# Side-chain replacements in a minibinder for a DUF4625 domain-containing protein

This site asks a binder to pair with an exposed strand while accommodating a mix of acidic, polar and greasy groups, and any polar group it buries needs a partner to make up for lost water. The target is a DUF4625 domain-containing protein from Bacteroidota, and the binder has 64 residues.

Target sequence: MKTTALSKHILLSCIGIMLLSTACRKIKTFPDTPYIEFVSFTKTQLQVPQKGILCIYFTDGDGDIGLKPDENDTSYNFFIDYYEKQNGNFIKIDLEGSHNARIPILNSSDYEKPLEGHIEIEIEYNNYISPFDTIQFECWLVDRAGNTSNHIFTTPIIVEK

Starting binder: MPDVFKPVEKNPYNQGQVIILIPLDDEVDLELVAQMEALGYKYLNDEETEEYLKEREARTGRGQ

Structure prediction before any mutation:
């Protein structure tokens, strides 16, 4: 009984260690479609120009997010739509400019590795000409193959007036 | 500590608004670093990265 009970504890501990080692391997694979999650929107400047930092988490299993440098190409691959809460509903507002961003290539070789990380984007969030003070941003990412990520929304943001 | 790439200034290849944080794998990809620097990004050293991460934490209301 004593020897059997001790052997079981040692065996169970070895099994537990092996399971932890397996769990520590990078066996996670990401879908080939880009994926994003909203992490935070943090205000950094409350006086005009009012600024905040959007933080998102991303994955891409085939590693093809990012645009190559091209001085004649002003296109974007990270899209940010602006919404205003009016009479209880968030309404998409078309801006004269955009909050869109350009994410550079994040792989160093022709052999595209899976990608994971965070992207932080500074946004000027003031809305001077509007009487409404509650806004929201919708975001998505498009890879070089034209695959579109899931869309995410920030939490509601109160603009200091 | 993650690899952090921060735009130095606006130029034709970046708009100066995007910061990229990549989880550290076991080795720094020096080819990627060189590529990103050619695009106008600075690869932060350990001290700069710690300072940046402290600044991020402080922005979330859990500063020093």
């Amino acid at each position: 009984m004593k020897t059997t009970a001790l052997s079981k504890h040692i065996l169970l501990s070895c099994i537990g260690i092996m399971l932890l080692s397996t769990a520590c391997r990078k066996i996670k694979t990401f879908p080939d479609t880009p994926y994003i999650e909203f992490v935070s929107f943090t205000k950094t400047q409350l006086q005009v120009p009012q600024k905040g930092i959007l933080c998102i988490y991303f994955t891409d299993g085939d590693g093809d997010i990012g645009l190559k440098p091209d001085e004649n190409d002003t296109s974007y691959n990270f899209f940010i739509d602006y919404y205003e809460k009016q009479n209880g509903n968030f309404i998409k507002i078309d801006l004269e400019g955009s909050h869109n961003a350009r994410i550079p290539i994040l792989n160093s070789s022709d052999y595209e590795k899976p990608l994971e990380g965070h992207i932080e984007i500074e946004i000027e969030y003031n809305n001077y000409i509007s009487p409404f003070d509650t806004i929201q941003f919708e975001c998505w990412l498009v890879d070089r193959a034209g695959n579109t990520s899931n869309h995410i929304f920030t939490t509601p943001i109160i603009v200091e007036k | 500590m993650p690899d952090v790439f921060k735009p130095v200034e606006k130029n034709p290849y970046n708009q100066g608004q995007v910061i990229i944080l990549i989880p550290l794998d076991d080795e720094v990809d020096l080819e990627l670093v060189a590529q990103m620097e050619a695009l106008g990004y600075k690869y932060l050293n350990d001290e700069e990265t710690e300072e940046y991460l402290k600044e991020r934490e402080a922005r979330t209301g859990r500063g020093q």

All structures and binding effects here are computed, not measured. Residues belong to the binder unless marked as the target's, and each design is compared with the working design, the best so far.

## Aspartate in place of Tyr13, glutamate in place of Gln17

I read this pair as a non-event for predicted binding. Position 13 trades packing against target Pro69 for a backbone hydrogen bond to target Tyr76, while position 17 keeps its backbone pairing with target Glu122. The starting binder remains the working design.

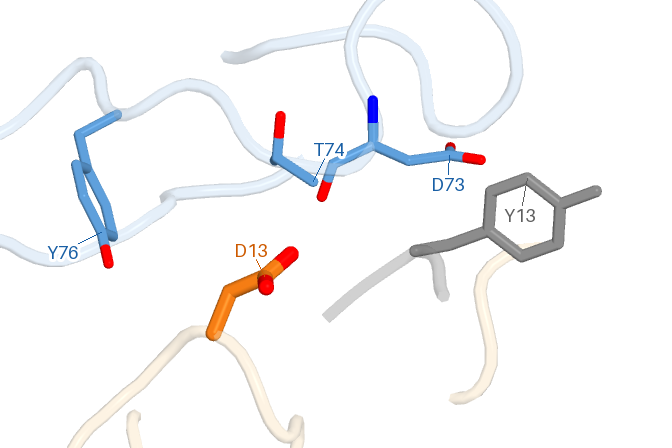
Aspartate (orange) in place of Tyr13 (gray, old binder overlaid on the new pose), with target Asp73, Thr74 and Tyr76 (blue). Each close-up shows one of several predicted models, with close polar atoms joined by dashes; some don't hold up in repeat predictions, and the text doesn't count them.

## Phenylalanine in place of Arg56, glutamate in place of Arg59

For this binder, the pair helps predicted binding. Both arginines' salt bridges to target Glu120 disappear, but Phe56 lies against target Cys55, His118 and Glu120 in a shifted pose. Ring packing may outweigh the lost charge pairing. Both replacements carry forward.

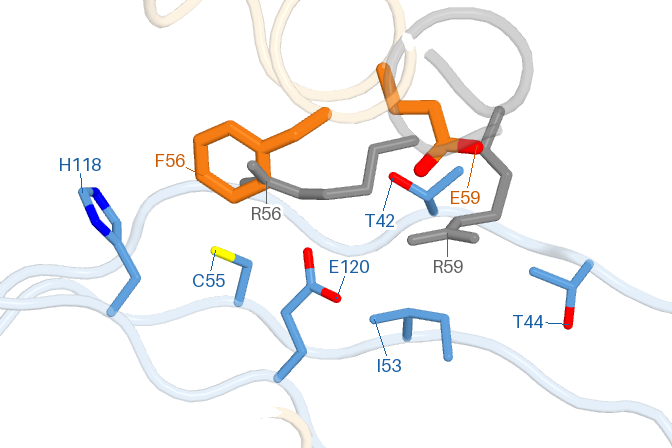
Phe56 and Glu59 replacing arginines, with target Thr42, Cys55, His118 and Glu120.

## Asparagine in place of Glu31, isoleucine in place of Gln35

If you make these replacements, modelled binding stays put. Asn31 only grazes target Ser108, and isoleucine cannot reproduce glutamine's hydrogen bonds to the target backbone at Ile105 and Asn107. Those contacts seem dispensable. Neither replacement is kept.

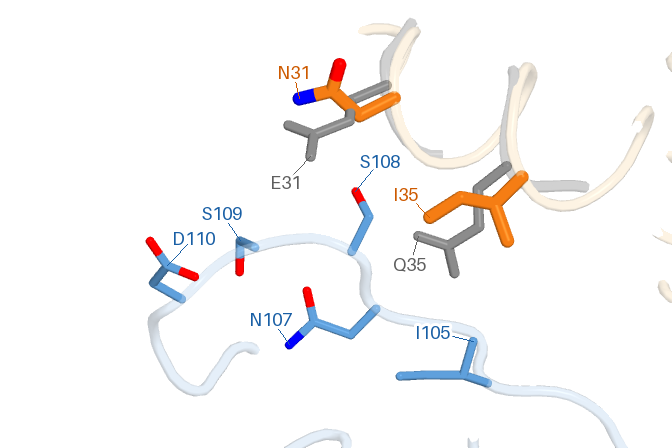
Asn31 and Ile35 replacing glutamate and glutamine, with target Ile105, Asn107 and Ser108.

## Aspartate in place of Tyr13, phenylalanine in place of Leu32

Relative to the working design, the predicted interaction is far weaker. Position 13 loses its hold on target Pro69, Asp70 and Glu71, Phe32 meets target Leu106 through Ser108, and the pose shifts, moving Val18's backbone pairing from target Glu120 to Glu122. Asp13 is tolerated in an earlier pair, so I suspect the bulky ring, though nothing isolates it. Both are dropped.

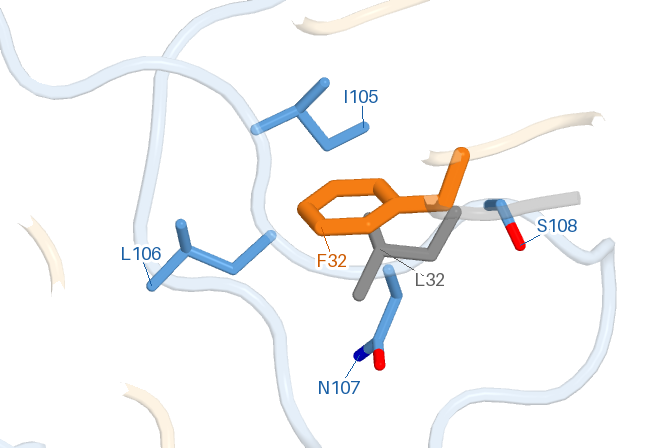
Phenylalanine in place of Leu32, with target Ile105 through Ser108.

## Glutamate in place of Asp29

In this design, the computed interaction is weakened. The hydrogen bond to target Ser108 survives, but the binder moves and Leu24 leaves target Pro114. Perhaps the longer side chain keeps that bond only by displacing its surroundings. Asp29 stays.

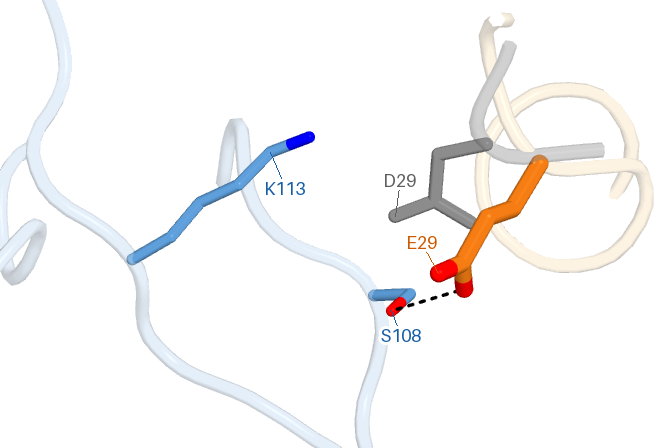
Glutamate in place of Asp29, with target Ser108 and Lys113.

## Isoleucine in place of Tyr52

Should this replacement be adopted, the target is expected to be held far more weakly. Tyrosine hydrogen-bonds to target Glu120, whereas isoleucine finds no lasting contact, and the pose shifts. Losing both reach and a hydrogen-bond donor is the likely cause. Tyr52 stays.

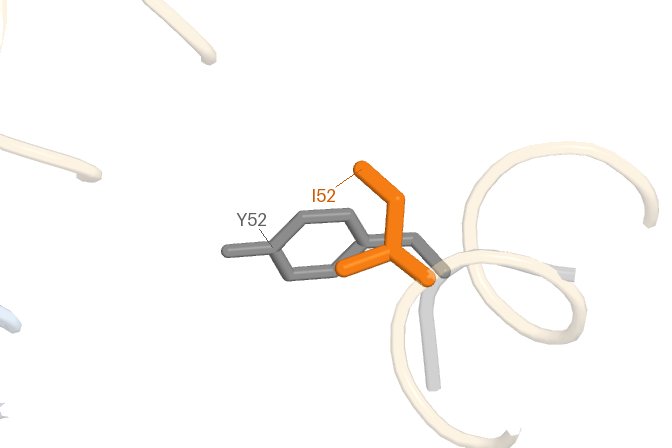
Isoleucine in place of Tyr52, with the old binder overlaid on the new pose.

## Arginine in place of Tyr52, glutamate in place of Arg62

The way I see it, this is a large loss for predicted binding. The hydrogen bond to target Glu120 and the salt bridge to target Glu37 both go, and neither new residue settles against the target. Evidently a positive charge at 52 does not guarantee pairing with the acid. Neither is kept.

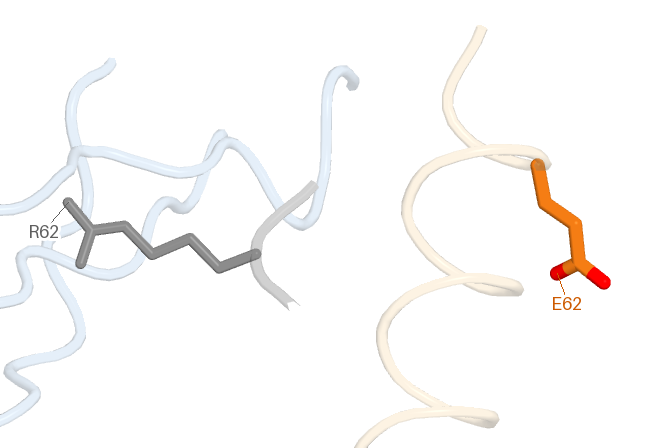
Glutamate in place of Arg62, with the old binder overlaid on the new pose.

## Arginine in place of Glu59

For this binder, restoring arginine helps modelled binding. Glutamate rests against target Thr42, while arginine also reaches target Ile53 and forms a salt bridge with target Glu120, a plausible source of the gain. Arg59 carries forward. The working design now differs from the start only by Phe56, which credits that ring with the earlier improvement.

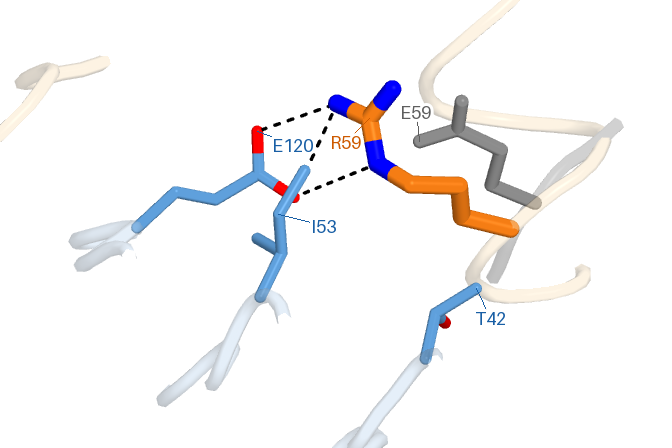
Arginine in place of Glu59, with target Thr42, Ile53 and Glu120.

## Glutamate in place of Asp25, lysine in place of Arg62

Make these replacements and predicted binding holds about level. Position 25 has no stable target contact either way. Lys62 gives up arginine's contacts with target Glu37 and Val39, suggesting that they contribute little. The working design is unchanged.

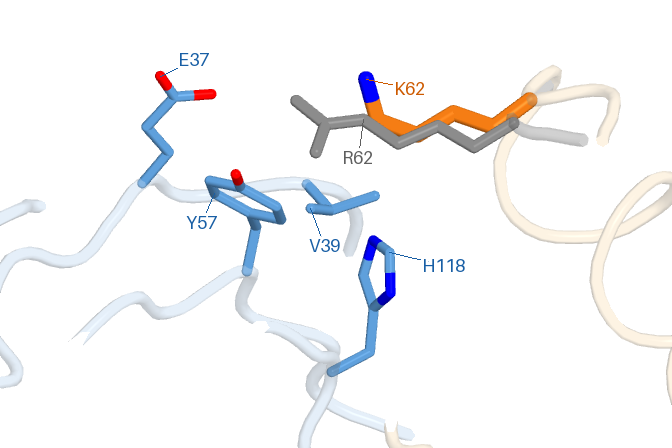
Lysine in place of Arg62, with target Glu37 and Val39.

## Leucine in place of Gln17, phenylalanine in place of Tyr41

Relative to the working design, this pair makes the computed interaction stronger. Leu17 loses a hydrogen bond to the backbone of target Arg102 but adds target Phe78 to its contacts with target Ile103 and Ile121. Phe41 sits against target Pro104, which tyrosine only brushes. Both plausibly suit these nonpolar surfaces, and both carry forward.

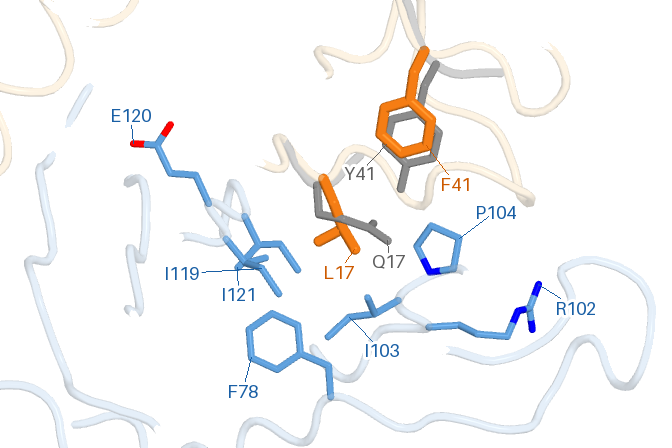
Leu17 and Phe41 replacing glutamine and tyrosine, with target Phe78, Ile103, Pro104 and Ile121.

## Leucine in place of Phe56, histidine in place of Arg59

In this design, the predicted interaction is weakened. Leu56 no longer reaches target Cys55 or His118, and His59 loses target Ile53 and the salt bridge to target Glu120. Either loss could be responsible. Both replacements are dropped.

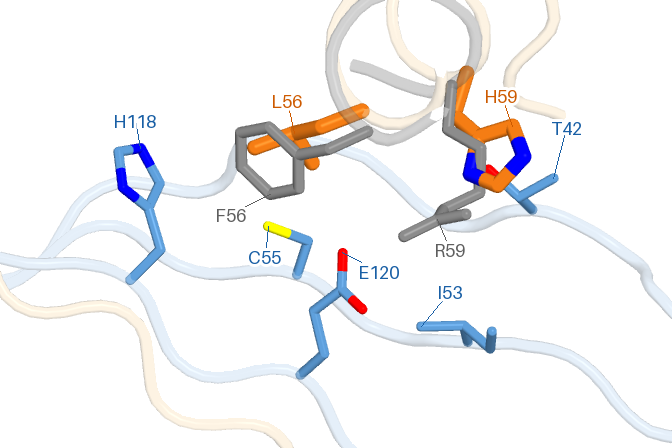
Leu56 and His59 replacing phenylalanine and arginine, with target Ile53, Cys55, His118 and Glu120.

## Phenylalanine in place of Tyr13, threonine in place of Ile22

Should these be adopted, the target is expected to be held about equally tightly. Phe13 adds target Asp70 and Glu71 to its contact with target Pro69. Thr22 loses target Gly117 but keeps the backbone pairing with target Glu116, which may matter more. Neither is kept.

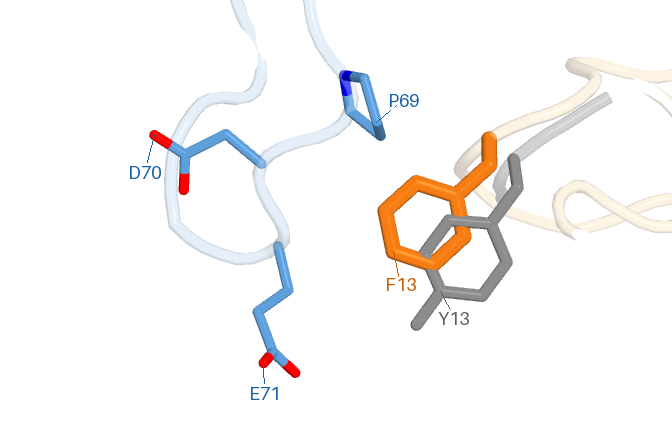
Phenylalanine in place of Tyr13, with target Pro69, Asp70 and Glu71.

## Tyrosine in place of Glu31

I see this as a non-event for modelled binding. Glutamate hydrogen-bonds to target Ser109 but sits near the like charge of target Asp110, while tyrosine merely skims target Ser108. Lost bonding and relieved repulsion may cancel. Glu31 stays.

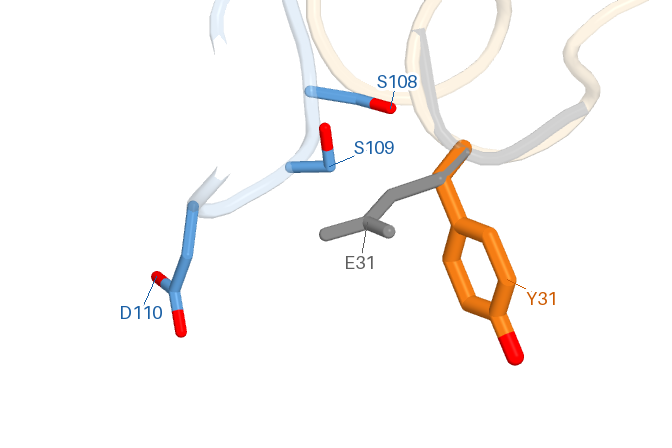
Tyrosine in place of Glu31, with target Ser108, Ser109 and Asp110.

## Glutamine in place of Leu17

For this binder, the reversal is predicted to be binding-neutral. Glutamine exchanges leucine's hydrophobic contacts for the hydrogen bond to the backbone of target Arg102. That even trade points to Phe41 as the likelier source of the earlier paired gain. Leu17 stays.

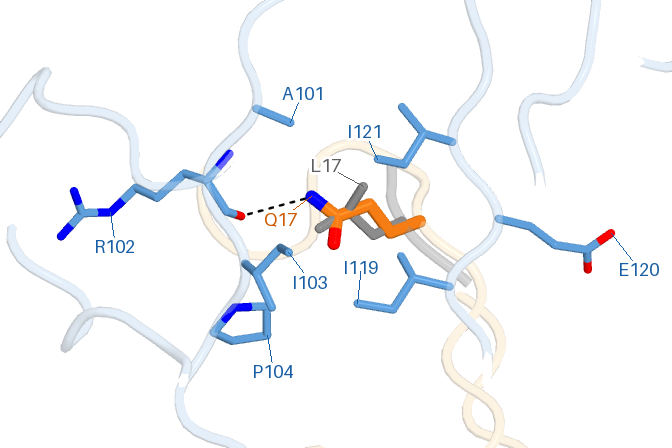
Glutamine in place of Leu17, with target Arg102, Ile103 and Ile121.

## Tryptophan in place of Ile20, alanine in place of Tyr52

If you make both replacements, predicted binding stays put. Ala52 loses the hydrogen bond to target Glu120, but Trp20 supplies one while retaining backbone pairing with target His118. Given the large losses in the other designs lacking Tyr52, I infer that tryptophan substitutes as the donor. The working design stands.

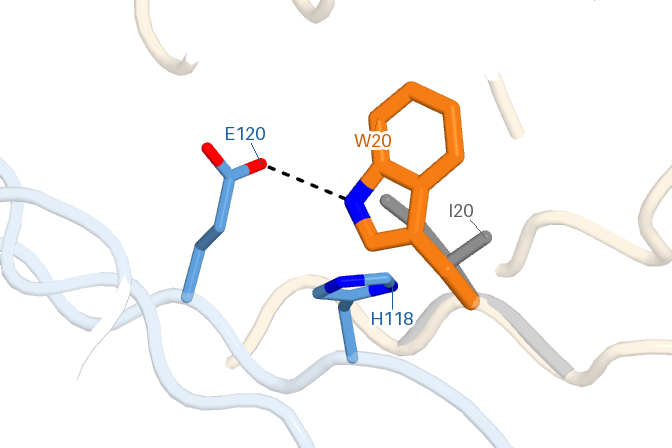
Tryptophan in place of Ile20, with target His118 and Glu120.

## Glutamate in place of Pro12, aspartate in place of Leu24

Relative to the working design, the computed interaction is neither stronger nor weaker. Position 12 loses its backbone hydrogen bond to target Arg102, and position 24 moves from target Pro114 to Lys28. New hydrogen bonds between that lysine and the backbone of binder Ile22 and Pro23 may compensate. Neither replacement is kept.

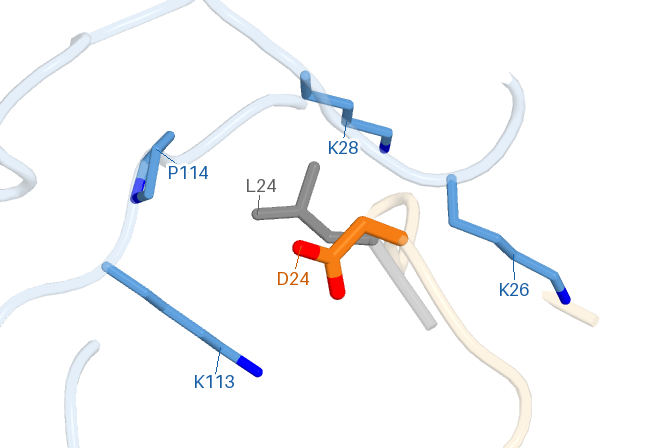
Aspartate in place of Leu24, with target Lys26, Lys28, Lys113 and Pro114.

## What this target wants

The best design overall has leucine in place of Gln17, phenylalanine in place of Tyr41 and phenylalanine in place of Arg56. It is predicted to bind far better than the start, with a confidently modelled interface.

Final binder: MPDVFKPVEKNPYNQGLVIILIPLDDEVDLELVAQMEALGFKYLNDEETEEYLKEFEARTGRGQ

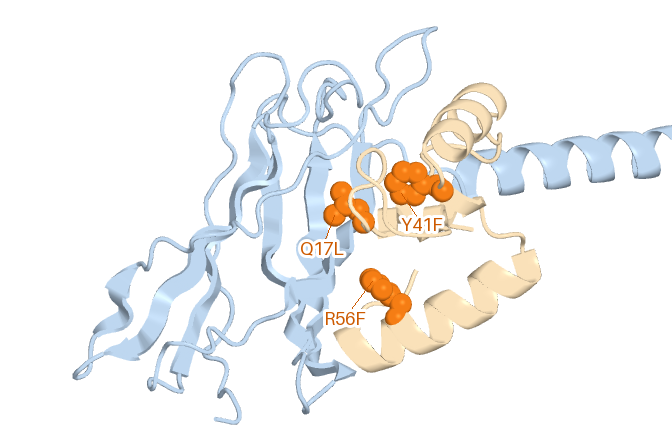
The final complex, with the target pale blue, the binder pale orange and side chains differing from the start as orange spheres.

The predictions favor a binder whose backbone at Val18, Ile20 and Ile22 pairs with target Glu120, His118 and Glu116. Around target Glu120, they favor an aromatic ring at 56, arginine at 59 and a well-placed neutral donor, either Tyr52 or apparently Trp20. Nonpolar Ile19, Leu32, Met36 and Phe41 cover the target's Pro104 and Leu106 patch, while short Asp29 suits target Ser108. Position 17 accepts leucine or glutamine, and positions 31 and 35 look tolerant.

The predictions argue against removing Tyr52 without another donor, lengthening Asp29 to glutamate, combining Asp13 with Phe32, or shrinking Phe56 and Arg59 together.